Scientist: The target is a heavy metal transporter from Microbacteriaceae, possibly just one domain of it. The site spans a helix, neighbouring strands and their loops. The binder is an antibody Fv, and residues are numbered sequentially along each chain.

Target: MTNTWAAPVTGLTCNGCVTTVTSQVTEIDGVTSVNVELVQGGTSTLTVYADREISDEEVQAALTAGGAFQLAR

Starting design: VH: EVQLVESGGGLVQPGGSLRLSCAASGFTISKYPMNWVRQAPGKGLEWVSYIRAKSDTTYYADSVKGRFTISRDNAKNSLYLQMNSLRAEDTAVYYCARMSASPVTNTVAIKIDYWGQGTLVTVSS VL: DIVMTQSPLSLPVTPGEPASISCRSSQSLTGPNGVTFLDWYLQKPGQSPQLLIYLASNRDSGVPDRFSGSGSGTDFTLKISRVEAEDVGVYYCMQFLRTPTFGQGTRLEIK

Backbone model:
Amino acid sequence: MTNTWAAPVTGLTCNGCVTTVTSQVTEIDGVTSVNVELVQGGTSTLTVYADREISDEEVQAALTAGGAFQLAR
Amino acid sequence: EVQLVESGGGLVQPGGSLRLSCAASGFTISKYPMNWVRQAPGKGLEWVSYIRAKSDTTYYADSVKGRFTISRDNAKNSLYLQMNSLRAEDTAVYYCARMSASPVTNTVAIKIDYWGQGTLVTVSS
Amino acid sequence: DIVMTQSPLSLPVTPGEPASISCRSSQSLTGPNGVTFLDWYLQKPGQSPQLLIYLASNRDSGVPDRFSGSGSGTDFTLKISRVEAEDVGVYYCMQFLRTPTFGQGTRLEIK
Repeated sequence: MTNTWAAPVTGLTCNGCVTTVTSQVTEIDGVTSVNVELVQGGTSTLTVYADREISDEEVQAALTAGGAFQLAR
Repeated sequence: EVQLVESGGGLVQPGGSLRLSCAASGFTISKYPMNWVRQAPGKGLEWVSYIRAKSDTTYYADSVKGRFTISRDNAKNSLYLQMNSLRAEDTAVYYCARMSASPVTNTVAIKIDYWGQGTLVTVSS
Repeated sequence: DIVMTQSPLSLPVTPGEPASISCRSSQSLTGPNGVTFLDWYLQKPGQSPQLLIYLASNRDSGVPDRFSGSGSGTDFTLKISRVEAEDVGVYYCMQFLRTPTFGQGTRLEIK
């Protein structure tokens, strides 16, 4: 069964940030797909598909590894 | 150059066991999710099993669950499929297949990007 | 499991003519953000499968641009704008939204 996780994220200022975020979040064990709906300088939406449940803590850790990106919830 | 070479196929009686090997070269097997996919003679493709890249978490098709075990040996850069309690319907060419992440615009998704040549398993009395 | 149904199962084509292969899934393969978990593979005679299209519409590296994929939800199409002799083989759609499943295959032949 596919698990879908989604949350708002801030700190994404350009398309390079999208690449960094998707790259870092894909490294989370069990993740099969990552999508970012970018709103530059505002609140973007991060969607994660995985073969298991994904926690906010795991995603925030991956975001922090990539830069000044924060879950907005 | 990425290569996957399967071995260990052969003729086995129903109820028997067989262990398939897949030697990987040109990449580090522990960095990629790996699959076994089979194809019965003259038939289509059927996914068999999957093992995660970072953990040894494994998944199986219902048709093989409890009988087959996927594993890997990172020191030998190899993937394995232990097949127990074999049945005639397990007769197939077995492919080893690698998955990798592919970026597309604002999305990254895993895909099967390399397949081995396959090894034939025949389960017959 | 998600059932994948292909049509036609056999497709004779004159070289230089277009070809179209349909794949239907028993459940939607499209997530809430529009990502579609549908891939296409070609198995040429005597060869292992090779990836053609991933995420419904993206050509894999080295795949000629005469191949294109489209569709979302439950209905998907692979098109070849001008069939060449090297395109002969069996085409499979596959979903990876859940436990992976393949279509039955479409055998493309030169007539």

What kind of evidence do we have?

Colleague: Every structure and every effect on binding here is a computational prediction, with nothing measured. Each step is compared with the reference, meaning the best design so far.

Scientist: The first step pairs heavy-chain Lys54→Tyr with light-chain Asn33→Phe. The lysine forms a salt bridge with target Glu27, and the asparagine hydrogen-bonds to target Asn35 and Tyr49. What's the verdict?

Colleague: Unfavourable: predicted binding is far weaker, and the complex cannot be placed reliably. Both mutations replace polar contacts with bulky rings, and either could be responsible.

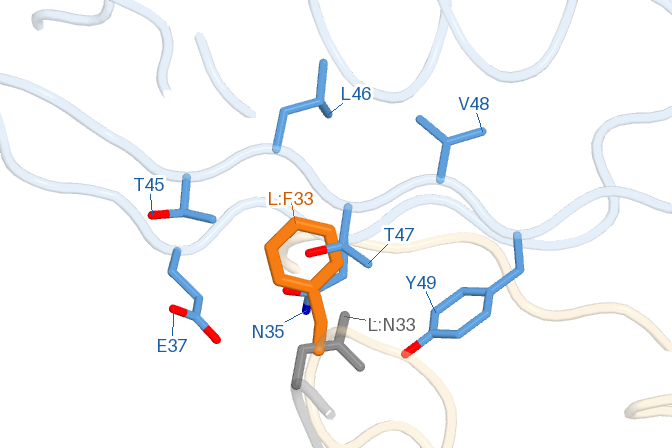
Light-chain Asn33→Phe, overlaid on the earlier pose near target Asn35, Thr47 and Tyr49, with the old side chain gray, the new one orange and target residues blue. The close-ups each come from a single predicted structure, whose polar contacts are dashed; some don't hold up in repeat predictions, and the text doesn't count them.

Scientist: Heavy-chain Tyr50 only grazes target Asp51. Is Tyr50→Arg a stronger or weaker binder than the reference?

Colleague: Far weaker in the prediction, with no dependable pose. An arginine beside an aspartate sounds attractive, but it may fit poorly next to heavy-chain Arg52, which already pairs with that acid.

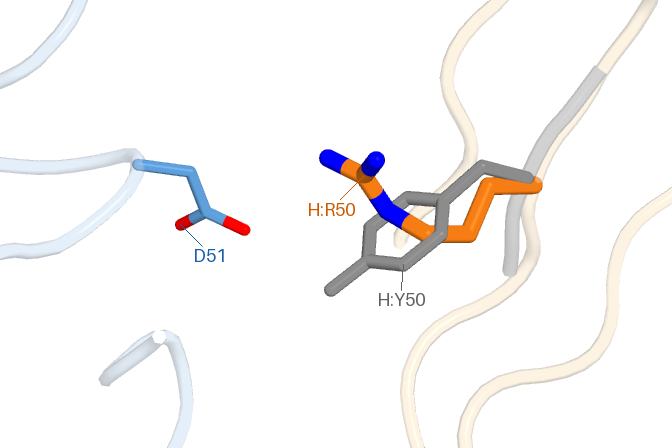
Heavy-chain Tyr50→Arg, overlaid on the earlier pose near target Asp51.

Scientist: Now light-chain Asn33→Asp alone. Besides its hydrogen bonds, the asparagine rests against target Asn35, Thr47 and Tyr49. Which word fits, stronger or weaker?

Colleague: Stronger, by a large predicted margin, so this becomes the reference. Aspartate keeps the same partners, while nearby contacts shift, with heavy-chain Asn106 now meeting target Val18. A carboxylate may accept those hydrogen bonds better, though the contacts don't explain so large a gain.

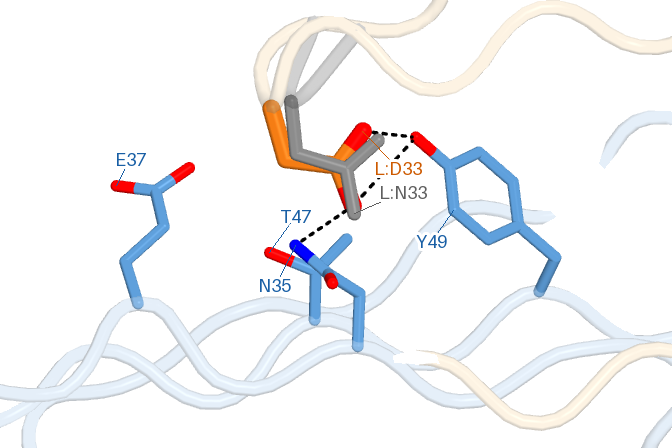
Light-chain Asn33→Asp with target Asn35, Glu37, Thr47 and Tyr49.

Scientist: Heavy-chain Ile110 lies against target Thr32, and their backbones hydrogen-bond. Is Ile110→Asp worth pursuing?

Colleague: No, it is predicted to bind far worse, and its placement is uncertain. Aspartate is a poor strand former and costly to bury, so it probably disrupts that backbone pairing.

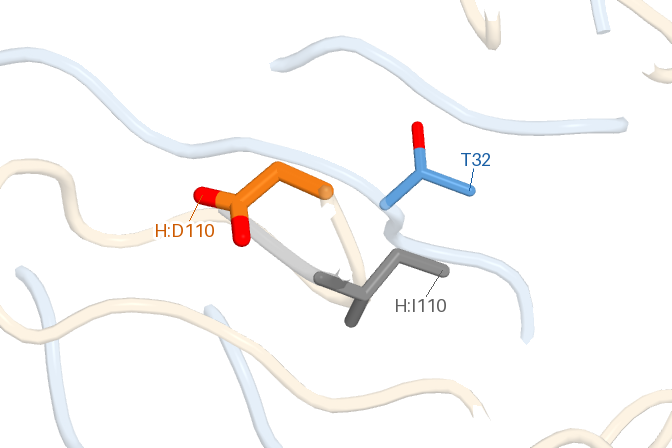
Heavy-chain Ile110→Asp, overlaid on the earlier pose near target Thr32.

Scientist: Next come light-chain Asp33→Ile and Arg98→Phe. The aspartate bonds to target Asn35 and Tyr49, while the arginine just brushes target Met1 and Thr2. Gain, loss or wash?

Colleague: A large predicted loss, without a trustworthy pose. Isoleucine's side chain cannot make those hydrogen bonds, which makes it a plausible cause, but the phenylalanine may contribute.

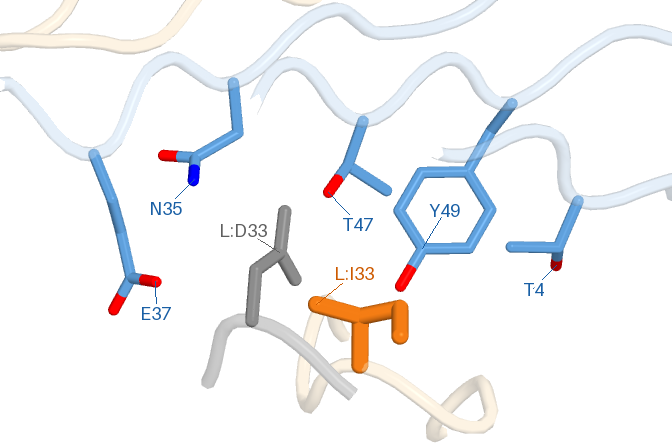
Light-chain Asp33→Ile with target Asn35, Thr47 and Tyr49.

Scientist: Heavy-chain Ser55 hydrogen-bonds to target Asp29. Is Ser55→Tyr favourable or unfavourable?

Colleague: Strongly unfavourable for modelled binding. Tyrosine leans on Asp29 without bonding to it. Its hydroxyl presumably sits too far out to replace serine's.

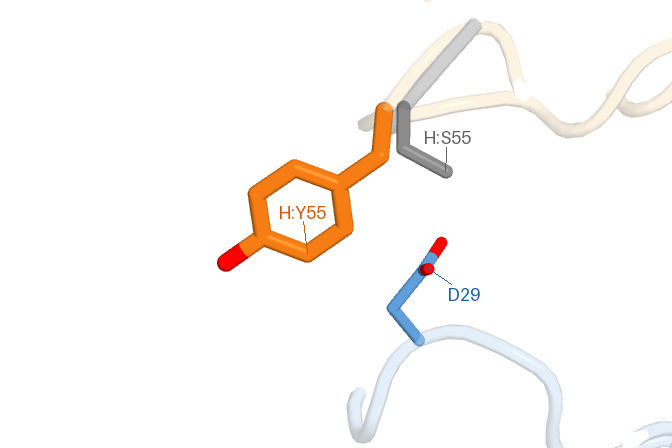
Heavy-chain Ser55→Tyr with target Asp29.

Scientist: Heavy-chain Arg52 forms salt bridges with target Asp29 and Asp51, despite lying near the target's own Arg52. What's the verdict on Arg52→Lys?

Colleague: Unfavourable, with far weaker predicted binding and no reliable pose. The charge is preserved, so shape likely matters: arginine's broad guanidinium group can span both acids more readily than lysine's amine.

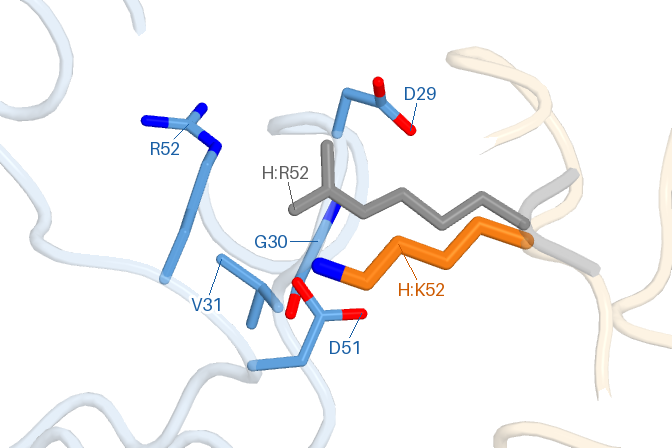
Heavy-chain Arg52→Lys, overlaid on the earlier pose near target Asp29, Asp51 and Arg52.

Scientist: Light-chain Thr99 makes only glancing contact with target Met1. Does Thr99→Ile bind more strongly or more weakly than the reference?

Colleague: Neither; the prediction puts it about on par, so the reference stays. Isoleucine skims Met1 too, probably burying too little surface to matter.

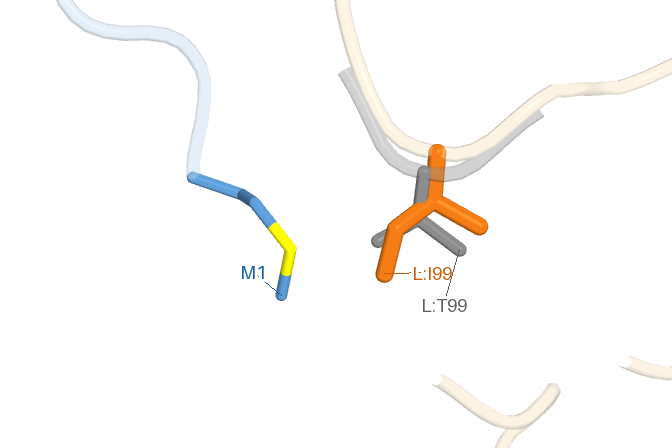
Light-chain Thr99→Ile with target Met1.

Scientist: Take heavy-chain Tyr50→Asn with Tyr59→Ser. Tyr50 grazes target Thr32 and Asp51, while Tyr59 lies against Asp51 and hydrogen-bonds to its side chain and backbone. Stronger or weaker?

Colleague: Weaker, as computed. Neither shorter residue keeps steady contact with the target. Losing Tyr59's bonds is a likely cost, although this pair cannot separate the effects.

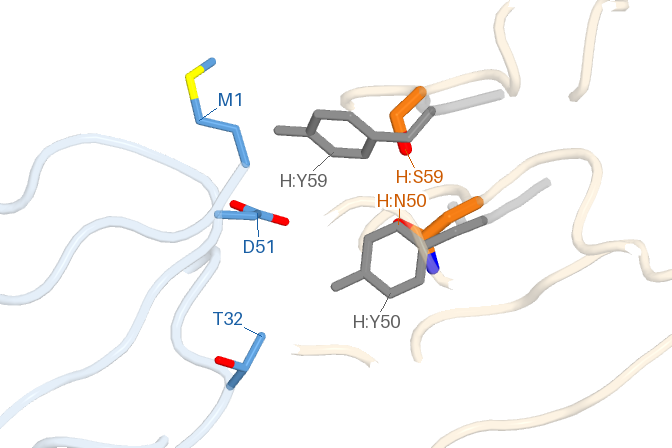
Heavy-chain Tyr59→Ser and Tyr50→Asn with target Met1, Thr32 and Asp51.

Scientist: Heavy-chain Ala101 scarcely reaches target Thr26. Is Ala101→Lys worth pursuing?

Colleague: Yes, it is predicted to bind better, and it joins light-chain Asp33 in the reference. Lysine lies against Thr26 and hydrogen-bonds to the backbone of target Thr26 and Val31. Its length apparently brings a positive charge to carbonyl oxygens near the helix end that alanine cannot reach.

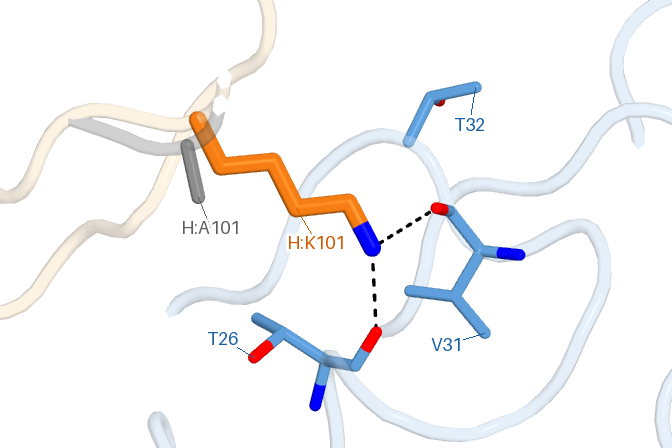
Heavy-chain Ala101→Lys with target Thr26, Val31 and Thr32.

Scientist: Heavy-chain Val108 sits against target Thr22 and Thr26 and pairs backbones with target Val34. Is Val108→Gly a gain, a loss or a wash?

Colleague: A large loss in the model. The backbone bond survives and another forms with target Ser33, but the helix contact disappears. Glycine probably leaves a gap and makes the loop floppier.

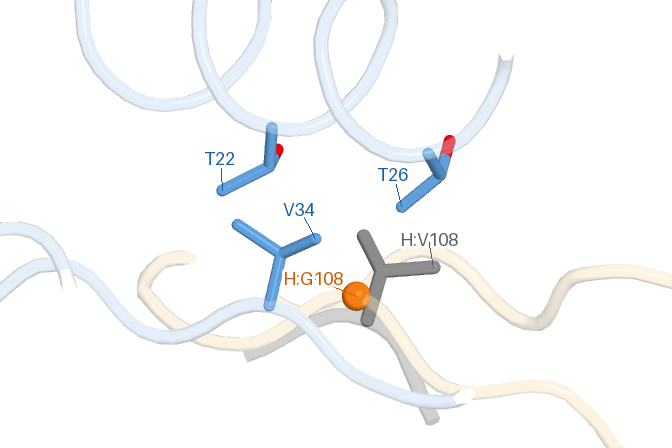
Heavy-chain Val108→Gly with target Thr22, Thr26 and Val34.

Scientist: Now heavy-chain Ser55→Pro with light-chain Arg98→Lys. The serine bonds to target Asp29, and the arginine brushes target Met1 and Thr2. Favourable or unfavourable?

Colleague: Very unfavourable, by prediction. The new lysine grazes Thr2, and proline makes no bond to Asp29. Heavy-chain Arg52 and Lys54 also lose their salt bridges to target Asp29 and Glu27, respectively. That suggests proline distorts their shared loop, though it isn't tested alone.

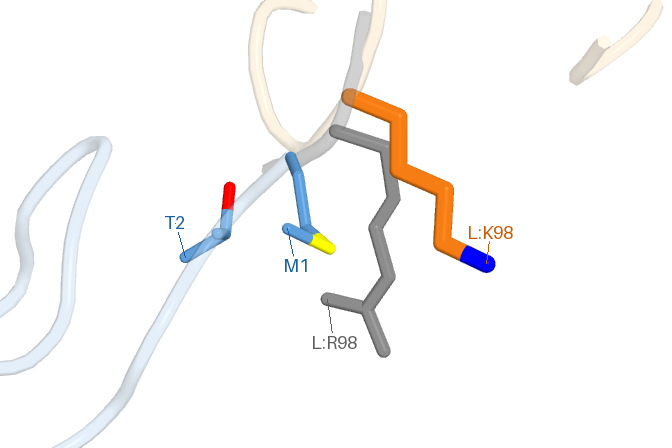
Light-chain Arg98→Lys with target Met1 and Thr2.

Scientist: This step combines heavy-chain Pro103→Arg and light-chain Leu97→Val. The proline has no lasting target contact, and the leucine's backbone bonds to target Thr2. What's the verdict?

Colleague: Favourable: predicted binding is far stronger, and both mutations enter the reference. Arginine stretches along the target helix, resting on Thr19 and hydrogen-bonding to Thr22 and Ser23. Valine loses the Thr2 bond and only skims target Met1. The new helix contacts are the likelier explanation, but neither mutation is isolated.

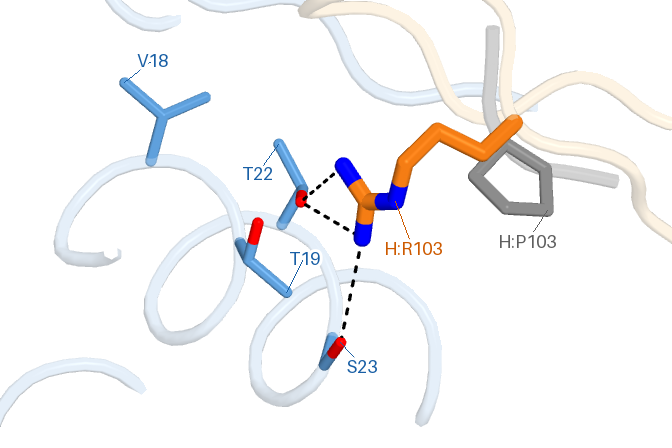
Heavy-chain Pro103→Arg with target Val18, Thr19, Thr22 and Ser23.

Scientist: Consider heavy-chain Asn106→Gly with light-chain Leu29→Phe. The asparagine touches target Val18 and bonds to the backbone of target Val36, while the leucine stays clear of the target. Stronger or weaker than the reference?

Colleague: Weaker, according to the prediction. Glycine keeps the backbone pairing but loses the side-chain bond and the Val18 contact. Phenylalanine has no steady target contact either, so those losses may explain it, although an indirect light-chain effect remains possible.

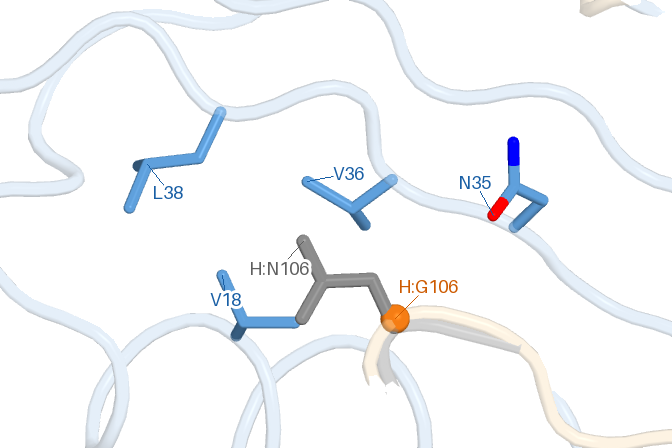
Heavy-chain Asn106→Gly with target Val18, Asn35, Val36 and Leu38.

Scientist: Light-chain Phe96 has no consistent contact with the target. Which word suits Phe96→Asn, stronger or weaker?

Colleague: Neither; modelled binding is about equal, and the reference is kept. Asparagine doesn't engage the target either, which probably explains the tolerance.

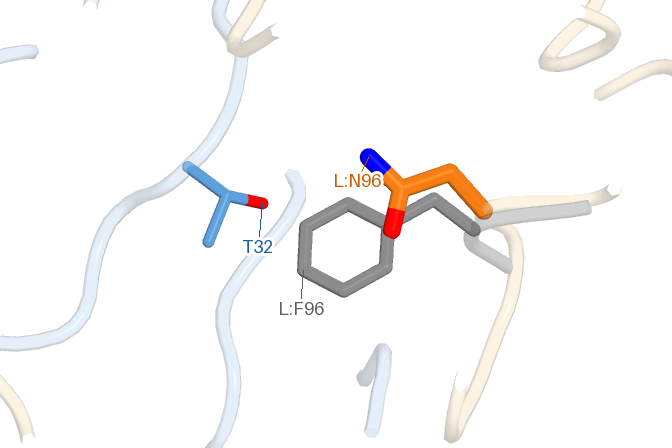
Light-chain Phe96→Asn with target Thr32.

Scientist: Light-chain Val35 rests against target Asn35. Is Val35→Tyr worth pursuing?

Colleague: No, it is expected to bind worse. Tyrosine touches the same residue and adds no hydrogen bond to the target. The ring may crowd this spot, but the contacts show no clear cause.

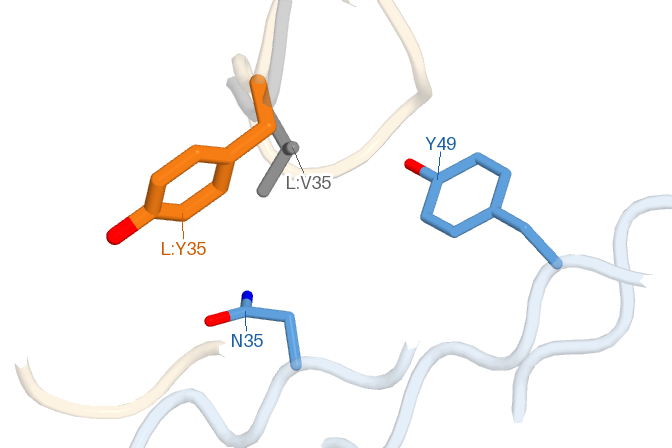
Light-chain Val35→Tyr with target Asn35 and Tyr49.

Scientist: Light-chain Asp33 bonds to target Asn35 and Tyr49 and also touches Glu37 and Thr47. Is Asp33→Thr a gain, a loss or a wash?

Colleague: A large computed loss. Threonine keeps the Tyr49 bond but drops the Asn35 bond and its packing against Glu37 and Tyr49. A lone hydroxyl seems unable to link these partners as the forked ends of aspartate and asparagine do.

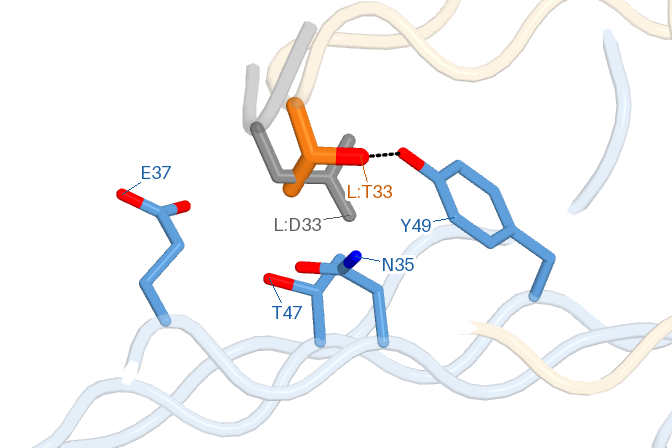
Light-chain Asp33→Thr with target Asn35, Glu37, Thr47 and Tyr49.

Scientist: Here is heavy-chain Tyr50→Arg with light-chain Gly31→Ala. The tyrosine grazes target Thr32 and Asp51, and the glycine grazes target Tyr49. Favourable or unfavourable?

Colleague: Strongly unfavourable in the prediction. Arginine does form a salt bridge with Asp51, and alanine settles against Tyr49. However, heavy-chain Tyr59 loses its bond to the Asp51 backbone, and heavy-chain Lys101 shifts from target Val31 toward Glu27. Since Tyr50→Arg also fares badly alone, it plausibly disturbs more than its salt bridge repays.

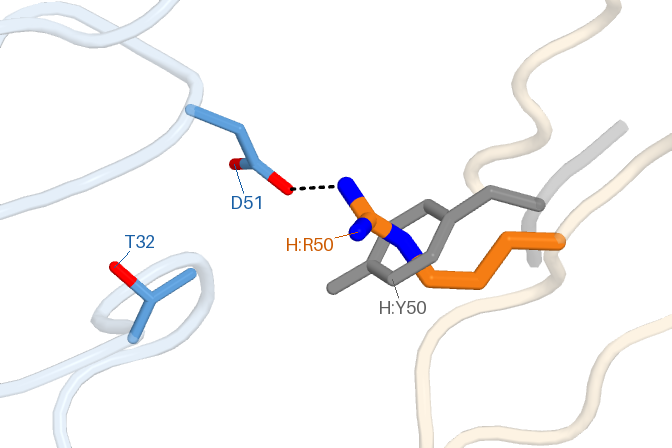
Heavy-chain Tyr50→Arg with target Thr32 and Asp51.

Scientist: Which design comes out best overall?

Colleague: The one carrying heavy-chain Ala101→Lys and Pro103→Arg with light-chain Asn33→Asp and Leu97→Val. It is predicted to bind far better than the start, with a confidently modelled interface.

Final design: VH: EVQLVESGGGLVQPGGSLRLSCAASGFTISKYPMNWVRQAPGKGLEWVSYIRAKSDTTYYADSVKGRFTISRDNAKNSLYLQMNSLRAEDTAVYYCARMSKSRVTNTVAIKIDYWGQGTLVTVSS VL: DIVMTQSPLSLPVTPGEPASISCRSSQSLTGPDGVTFLDWYLQKPGQSPQLLIYLASNRDSGVPDRFSGSGSGTDFTLKISRVEAEDVGVYYCMQFVRTPTFGQGTRLEIK

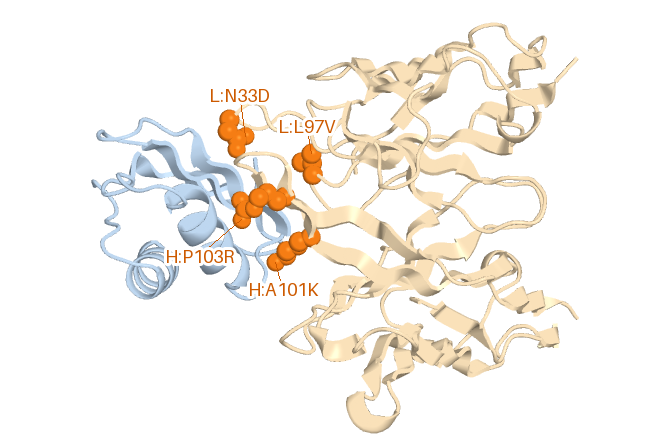
The whole final complex, with the target pale blue, the binder pale orange and side chains that differ from the start as orange spheres.

Scientist: So what does this target want from a binder?

Colleague: The predictions favour a heavy-chain loop that pairs backbones with the target strand from Thr32 to Val36. That means keeping the branched, nonpolar Val108 and Ile110, and probably Asn106. Long, positive hydrogen-bond donors suit the target helix: heavy-chain Lys101 at its end and, with less certain credit, Arg103 along its side.

For target Glu27, Asp29 and Asp51, they favour heavy-chain arginine at 52 and a small hydroxyl at 55, with Lys54 and Tyr59 supported only by paired mutations. Around target Asn35 and Tyr49, they favour a compact hydrogen-bond acceptor at light-chain 33, preferably aspartate, beside a small valine at light-chain 35. Light-chain 96 and 99 tolerate the changes tried, without benefit.

The predictions argue against glycine or an acid in the strand-pairing segment, bulky rings in place of close polar contacts, and arginine at heavy-chain 50. Here a positive charge seems to help only when its shape and reach fit the contacts around it.